# Side-chain swaps in a minibinder against a bacterial GAF domain-containing protein

The starting design was a 94-residue minibinder with no reliably predicted way of sitting on its target, a bacterial GAF domain-containing protein. The target sequence may cover only one domain of that protein.

Target sequence: MNKQPAFDEILELVKESELTGRELREFAMAQLDTLPTYDWSGIYILRGEMLHLDAYVGAATDHTEIPVGRGVCGTAVAENKNQVIVDVRELSNYLSCSAFTRSELVVLIRNGETILGQIDIDGHEIGAFDAQDERFLEDLAALLAYRWE

Starting design: MPDRRLTIQIRQIDPGEFEVAYTAEFPHYRMDAEALREVLREAARVGESEDGRLELASFREKSGRLSLQLSLDVPEDSPDRRRLIELIRRLARR

Predicted complex (target, then binder):
């Protein structure tokens, strides 16, 4: 399946939107939810040493606050590096918010060297996300960072 | 405080076929619509009990498939909670 046309369309919709801040983040998460393997899509905002759940689409989660270093999301911040997880069942530090999650992609949202937050995507299939998804979300993250407030 | 929340996650995987989980870990339980109806009926009964409360925490429809999440606020050592979990295991296929 060729994913790029759908990715390009979503980036254009976000780029053309007049929304900012949380409203734009909510809009973006809604667009991600149209993608077949994006079964949970959300944004955490980094404040101090804690990630706080902001906009999301999908099942409710108990992980609304995640310390830096904890789980896949906290590890992304601690290592200052995106996380592409083929199979979450192979991780010892995985924080499960859904019983059906099999893969996860976390992409940091930055303004320069400052981490603002992250895009967190869960999929119900093993290996749902690859480098193409990561690049797409990096582009999306840049659009969100530009209009963060 | 003892963890009072029991979360039951349900998703439709095919027409008339569902996966059910009450923990973030394995196993997942597969069941048909009739079995699921019994599980939901029991969850509702537990939520109406003196010590319980049921909330539909999320409900989604994507590509014609349903998924939902029930949150039960019920004592961790409740007999009703234990019976509901046992019902899920008993009614599951495989």

All structures and outcomes here came from computation, and none was measured in an experiment. Each trial made one or two swaps in the template, meaning the best design up to that point, and was judged against it.

## Trial 1: F to D at position 26

Binder F26 lay in a loop and had no assignable target contacts. The predicted verdict on the swap was neutral for binding. Trading the aromatic ring for a small acid left the binder's placement just as uncertain, so there were no contacts to interpret. The starting design remained the template.

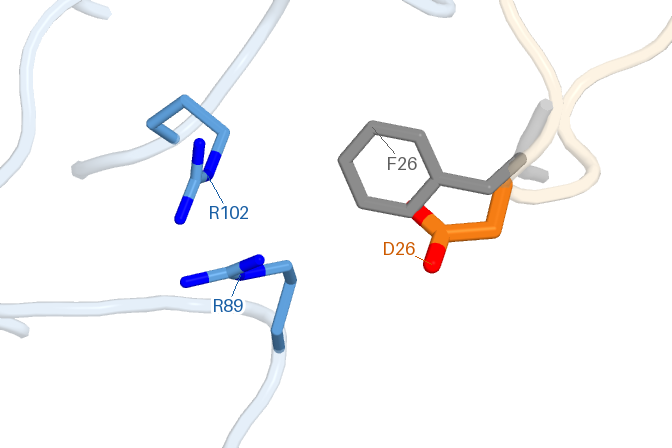
F to D at position 26, with the old side chain in gray, the new one in orange, and target R89 and R102 in blue. In every panel, a dashed line is a polar contact in that particular model; only those that persist from model to model count as bonds in the text.

## Trial 2: Q to E at position 9

Binder Q9, in strand 1, likewise had no definite partner. If tested, the variant was expected to come out ahead of the template. The binder now took a defined position, with E9 hydrogen bonding to target S98 and the backbone of A99 while resting against S98 and F100. Glutamate is about the size of glutamine, but both of its terminal oxygens accept hydrogen bonds, which probably suited the hydroxyl and backbone NH groups of this target loop. The swap was carried forward.

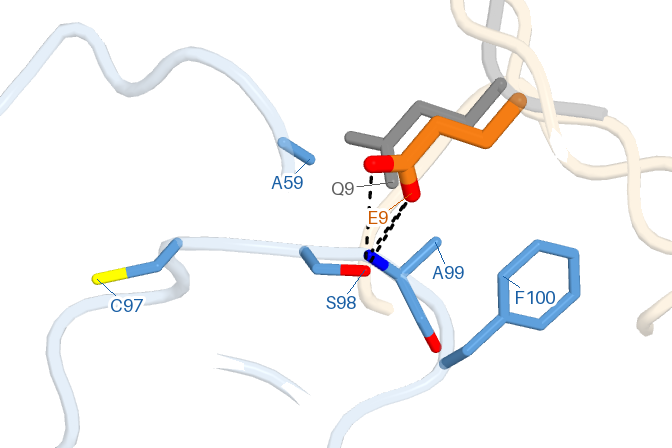
Q to E at position 9, with target A59, C97, S98, A99 and F100.

## Trial 3: S to D at position 58

Binder S58, in strand 4, only grazed target A59 and A60. With aspartate there, affinity was predicted to fall. D58 lay against target A59, and binder R60 gained a hydrogen bond to the backbone of target D39. These contacts did not explain the loss, though placing a charge against alanine without a polar partner may have been costly. The template kept S58.

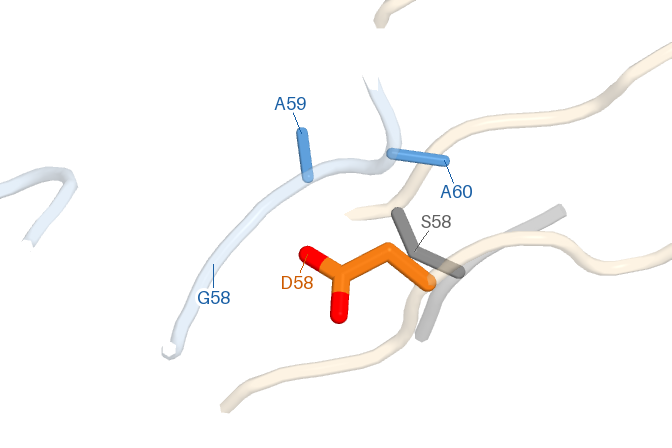
S to D at position 58, with target G58, A59 and A60.

## Trial 4: R to Y at position 60 and Q to I at position 69

Binder R60, in strand 4, formed a salt bridge with target D33 and leaned on G58. Binder Q69, in strand 5, hydrogen bonded to the backbone of target A60. The pair was predicted to be detrimental to binding. The variant could no longer be placed reliably and was dropped. Tyrosine lacks arginine's charge and an isoleucine side chain cannot hydrogen bond, so either swap could have removed an anchor.

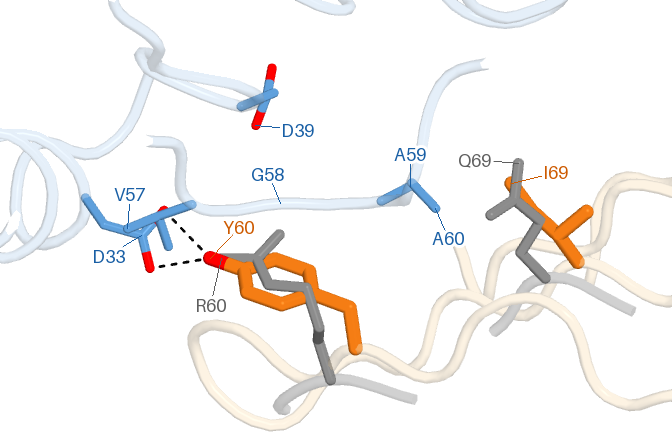
R to Y at position 60 and Q to I at position 69, with target D33, D39 and V57 through A60.

## Trial 5: A to K at position 21 and K to Q at position 62

Binder A21, in strand 2, touched target F100. Binder K62, in strand 4, made a salt bridge with target D33 and hydrogen bonds to the backbones of D33, L35 and Y38. The computed verdict was strongly destabilizing for binding. No dependable arrangement remained, and both swaps were discarded. Neutral glutamine probably could not replace an ammonium group nestled among carbonyls and an acid, while lysine at position 21 may have crowded target F100. The two effects were not separated.

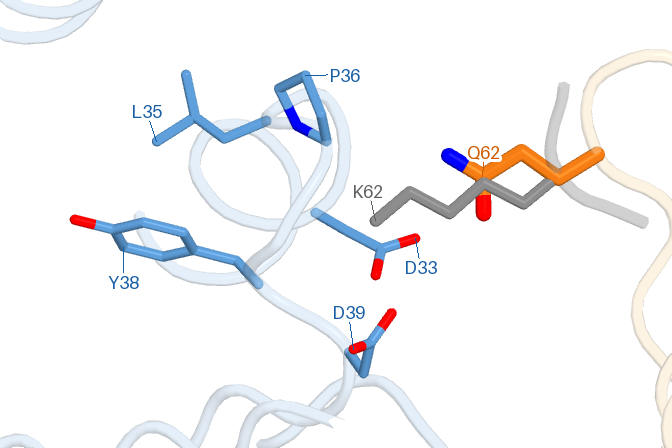
K to Q at position 62, with the variant overlaid on the earlier design's pose, beside target D33, L35, P36, Y38 and D39.

## Trial 6: H to I at position 28 and S to Q at position 58

Binder H28, in a loop, hydrogen bonded to target R89 and the backbone of A99, and touched F100. Binder S58 still only brushed target A59 and A60. In a test, this variant was expected to finish far ahead of the template.

I28 settled against target A99 and F100, and Q58 hydrogen bonded to the backbone of target G58. Binder A24 now met target S96 and used its own backbone to hydrogen bond with S96 and the backbone of A99, while binder A21 lost contact with target F100. Isoleucine plausibly suited the nonpolar patch, and glutamine offered more reach than serine or aspartate without adding a charge. Neither swap could be credited alone, and both entered the template.

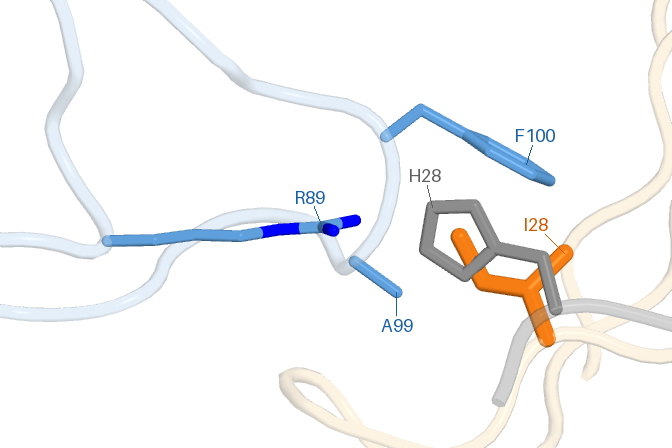
H to I at position 28, with target R89, A99 and F100.

## Trial 7: R to Y at position 11 and A to G at position 24

Binder R11, in strand 1, lay against target F100 and H124 and hydrogen bonded to the latter. Binder A24, in a loop, held target S96 and A99 through its backbone. With both swaps, affinity was predicted to hold about steady.

Y11 still touched target F100 and H124, but G24 made no lasting contact. Binder A21 regained target F100, binder E9 no longer rested against target S98, and binder Q58 lost its bond to target G58. Gains and losses may have offset each other. The template was unchanged.

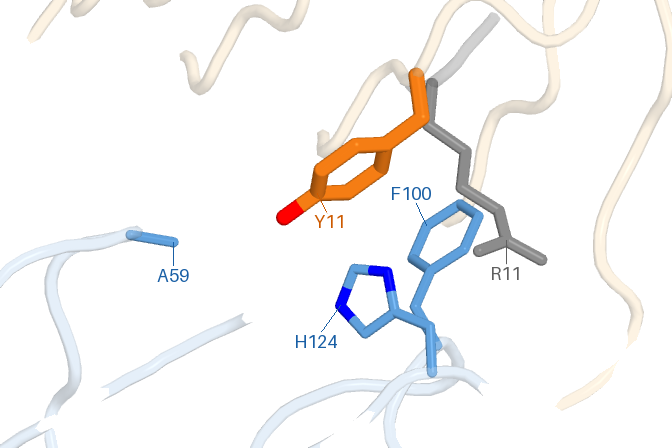
R to Y at position 11, with target A59, F100 and H124.

## Trial 8: R to Q at position 5 and R to S at position 60

Binder R5, in strand 1, lay against target D62 in a salt bridge, and binder R60 paired with target D33. The swaps were predicted to be highly detrimental to binding. Neither Q5 nor S60 kept a consistent hold on the target, and binder Q69 lost its packing against target A60. Removing positive charge opposite both acids was the likely cause, though each swap's share was unknown. Both arginines stayed.

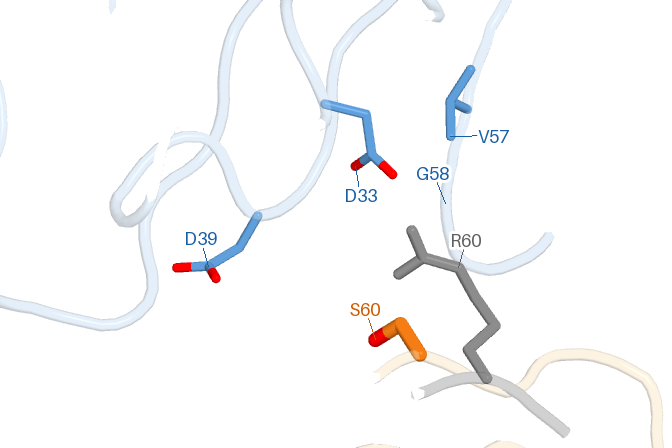
R to S at position 60, with target D33, D39, V57 and G58.

## Trial 9: A to G at position 24 and I to F at position 28

Binder A24 bonded to target S96 and A99, and binder I28 sat against target A99 and F100. The modelled verdict was destabilizing for binding. F28 met the same partners as isoleucine, whereas G24 only skimmed target A99. Glycine may have loosened the binder loop, or the larger ring may have fitted less well. Neither swap was kept.

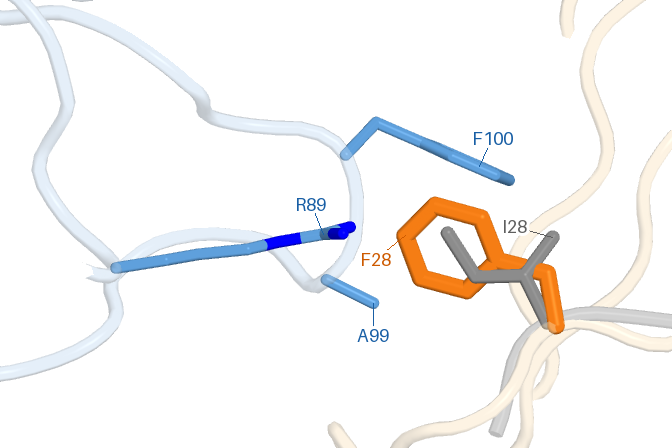
I to F at position 28, with target R89, A99 and F100.

## Trial 10: R to Q at position 60

Binder R60, which bridged to target D33 and touched G58, was now changed alone. If tested, the variant was expected to trail the template. Q60 preserved the contact with target G58 but not the salt bridge, and binder Q58 gained a hydrogen bond to the backbone of target A60. This suggested that arginine's charge mattered beyond its ability to fill the space. The template kept R60.

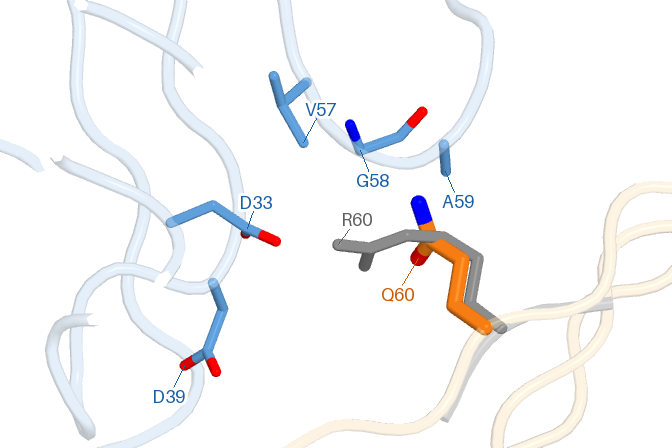
R to Q at position 60, with target D33, D39, V57, G58 and A59.

## Trial 11: F to G at position 26 and S to N at position 63

Binder F26 rested on target R89, while binder S63, in another loop, had no regular partner. With these swaps, affinity was predicted to rise. G26 made only glancing contact with target A99, but N63 lay against target P36 and hydrogen bonded to its backbone. The longer amide side chain may have extended the interface beside binder K62, and glycine may have let its loop relax. Their contributions were not isolated, and both were carried forward.

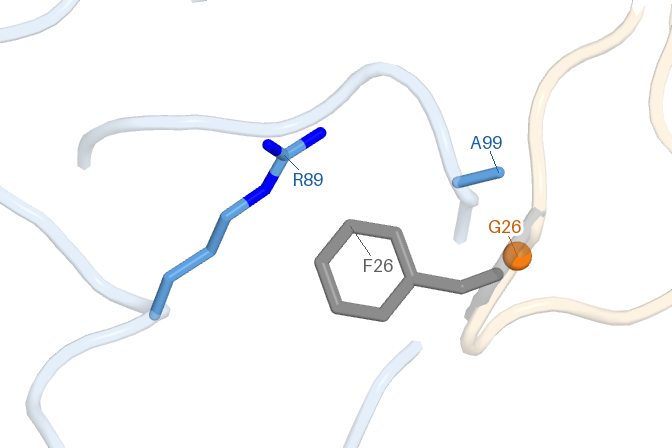
F to G at position 26, with target R89 and A99.

## Trial 12: R to K at position 5

Binder R5 made both close contact and a salt bridge with target D62. The swap was predicted to be roughly neutral for binding. K5 retained the salt bridge without the packing, suggesting that positive charge was the main need here. The template kept R5.

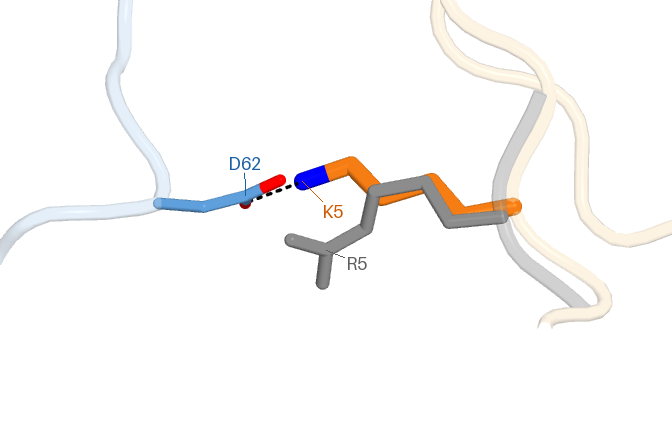
R to K at position 5, with target D62.

## Trial 13: R to E at position 60

Binder R60 still paired with target D33 and leaned on G58. The computed verdict was strongly destabilizing for binding. E60 put a negative charge near target D33. Binder N63 lost its hold on target P36, and binder Q58 exchanged its hydrogen bond to target G58 for simple contact with G58 and A59. Repulsion in place of attraction probably disturbed this whole stretch, in keeping with the milder predicted loss for neutral glutamine. The swap was rejected.

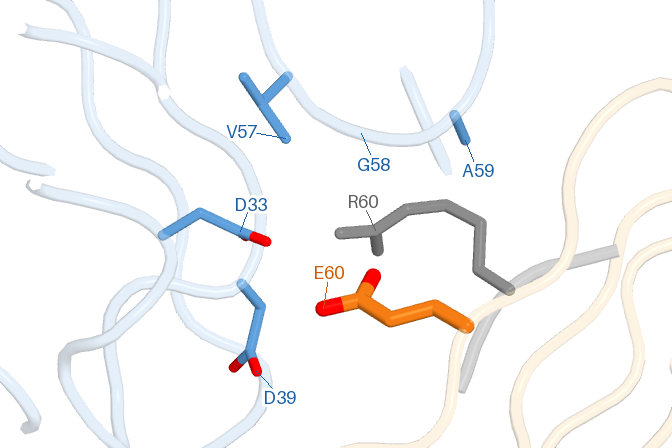
R to E at position 60, with target D33, D39, V57, G58 and A59.

## Trial 14: V to L at position 20 and A to G at position 24

Binder V20, in strand 2, scarcely reached target F100. Binder A24 touched target S96 and S98 and hydrogen bonded through its backbone to S96 and A99. The variant was expected to come out behind the template.

L20 remained marginal, and G24 kept only the backbone bond to target A99. Every glycine variant at position 24 lost contacts, so alanine's methyl group probably helped seat the loop. However, that swap was never made alone, and its pairing with Y11 had come out level. The template stood.

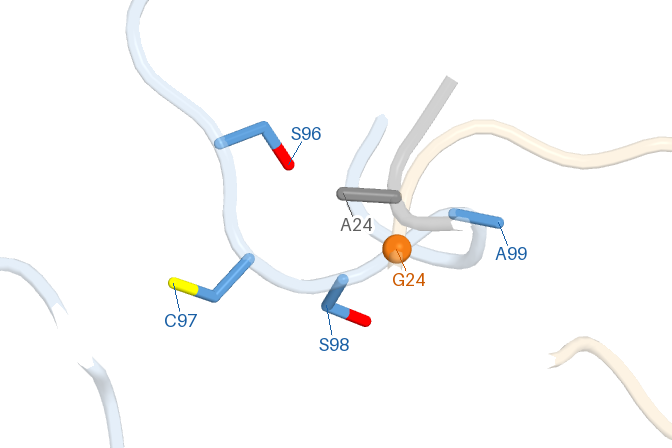
A to G at position 24, with target S96, C97, S98 and A99.

## Trial 15: E to D at position 9

Binder E9 hydrogen bonded to target S98 and the backbone of A99, and lay against S98 and F100. With aspartate in its place, affinity was predicted to drop. D9 kept only the contact with target F100, which binder A21 also touched again. Aspartate has the same charge but is one methylene shorter, so it probably could not reach the hydrogen bond donors. E9 was retained.

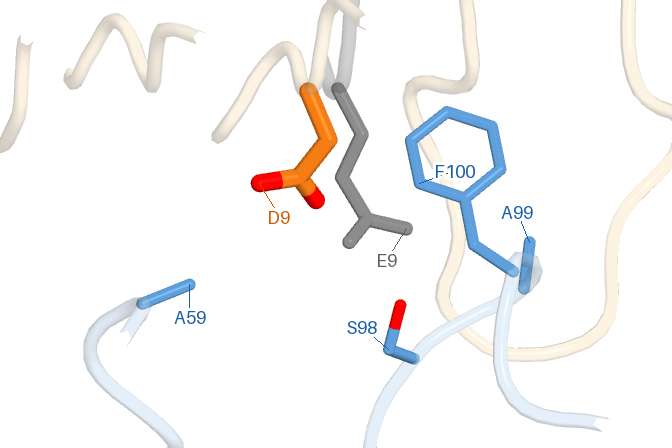
E to D at position 9, with target A59, S98, A99 and F100.

## The swaps carried forward

The best design came from trial 11. It carried Q to E at position 9, F to G at position 26, H to I at position 28, S to Q at position 58 and S to N at position 63. It had a confidently modelled interface and was predicted to bind far better than the start.

Final design: MPDRRLTIEIRQIDPGEFEVAYTAEGPIYRMDAEALREVLREAARVGESEDGRLELAQFREKNGRLSLQLSLDVPEDSPDRRRLIELIRRLARR

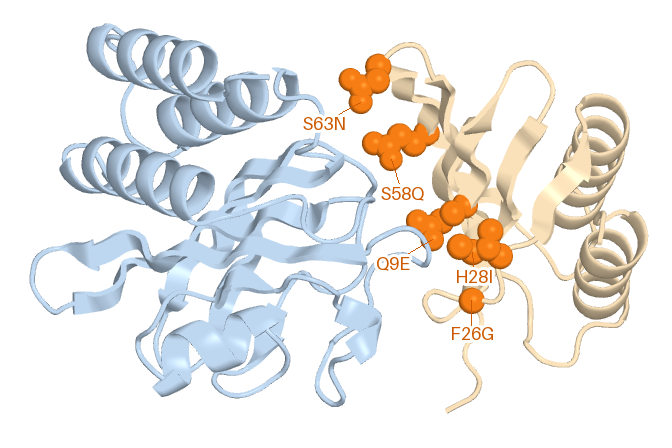
The whole final complex, with the target in pale blue, the binder in pale orange and the side chains that differ from the start as orange spheres.

## What the predictions favored

The predictions favored positive binder side chains opposite the target's acids: R60 and K62 at target D33, with K62 also bonding to nearby backbone, and arginine or lysine at position 5 for target D62.

Along the target loop from S96 to F100, they favored an acid with glutamate's reach at binder position 9. Paired swaps gave less direct support for alanine at position 24 and nonpolar isoleucine at position 28. Binder R11 and E19 also flanked target F100. Elsewhere, binder amides bonded to the target backbone: Q58 to target G58 and A60, Q69 to target A60, and N63 to target P36.

The clearest things to avoid were removing or, above all, reversing the charge at binder position 60, and placing aspartate at position 9 or 58. Glycine at position 24 and the combination of K21 with Q62 also looked unfavorable, though none of those swaps was assessed alone.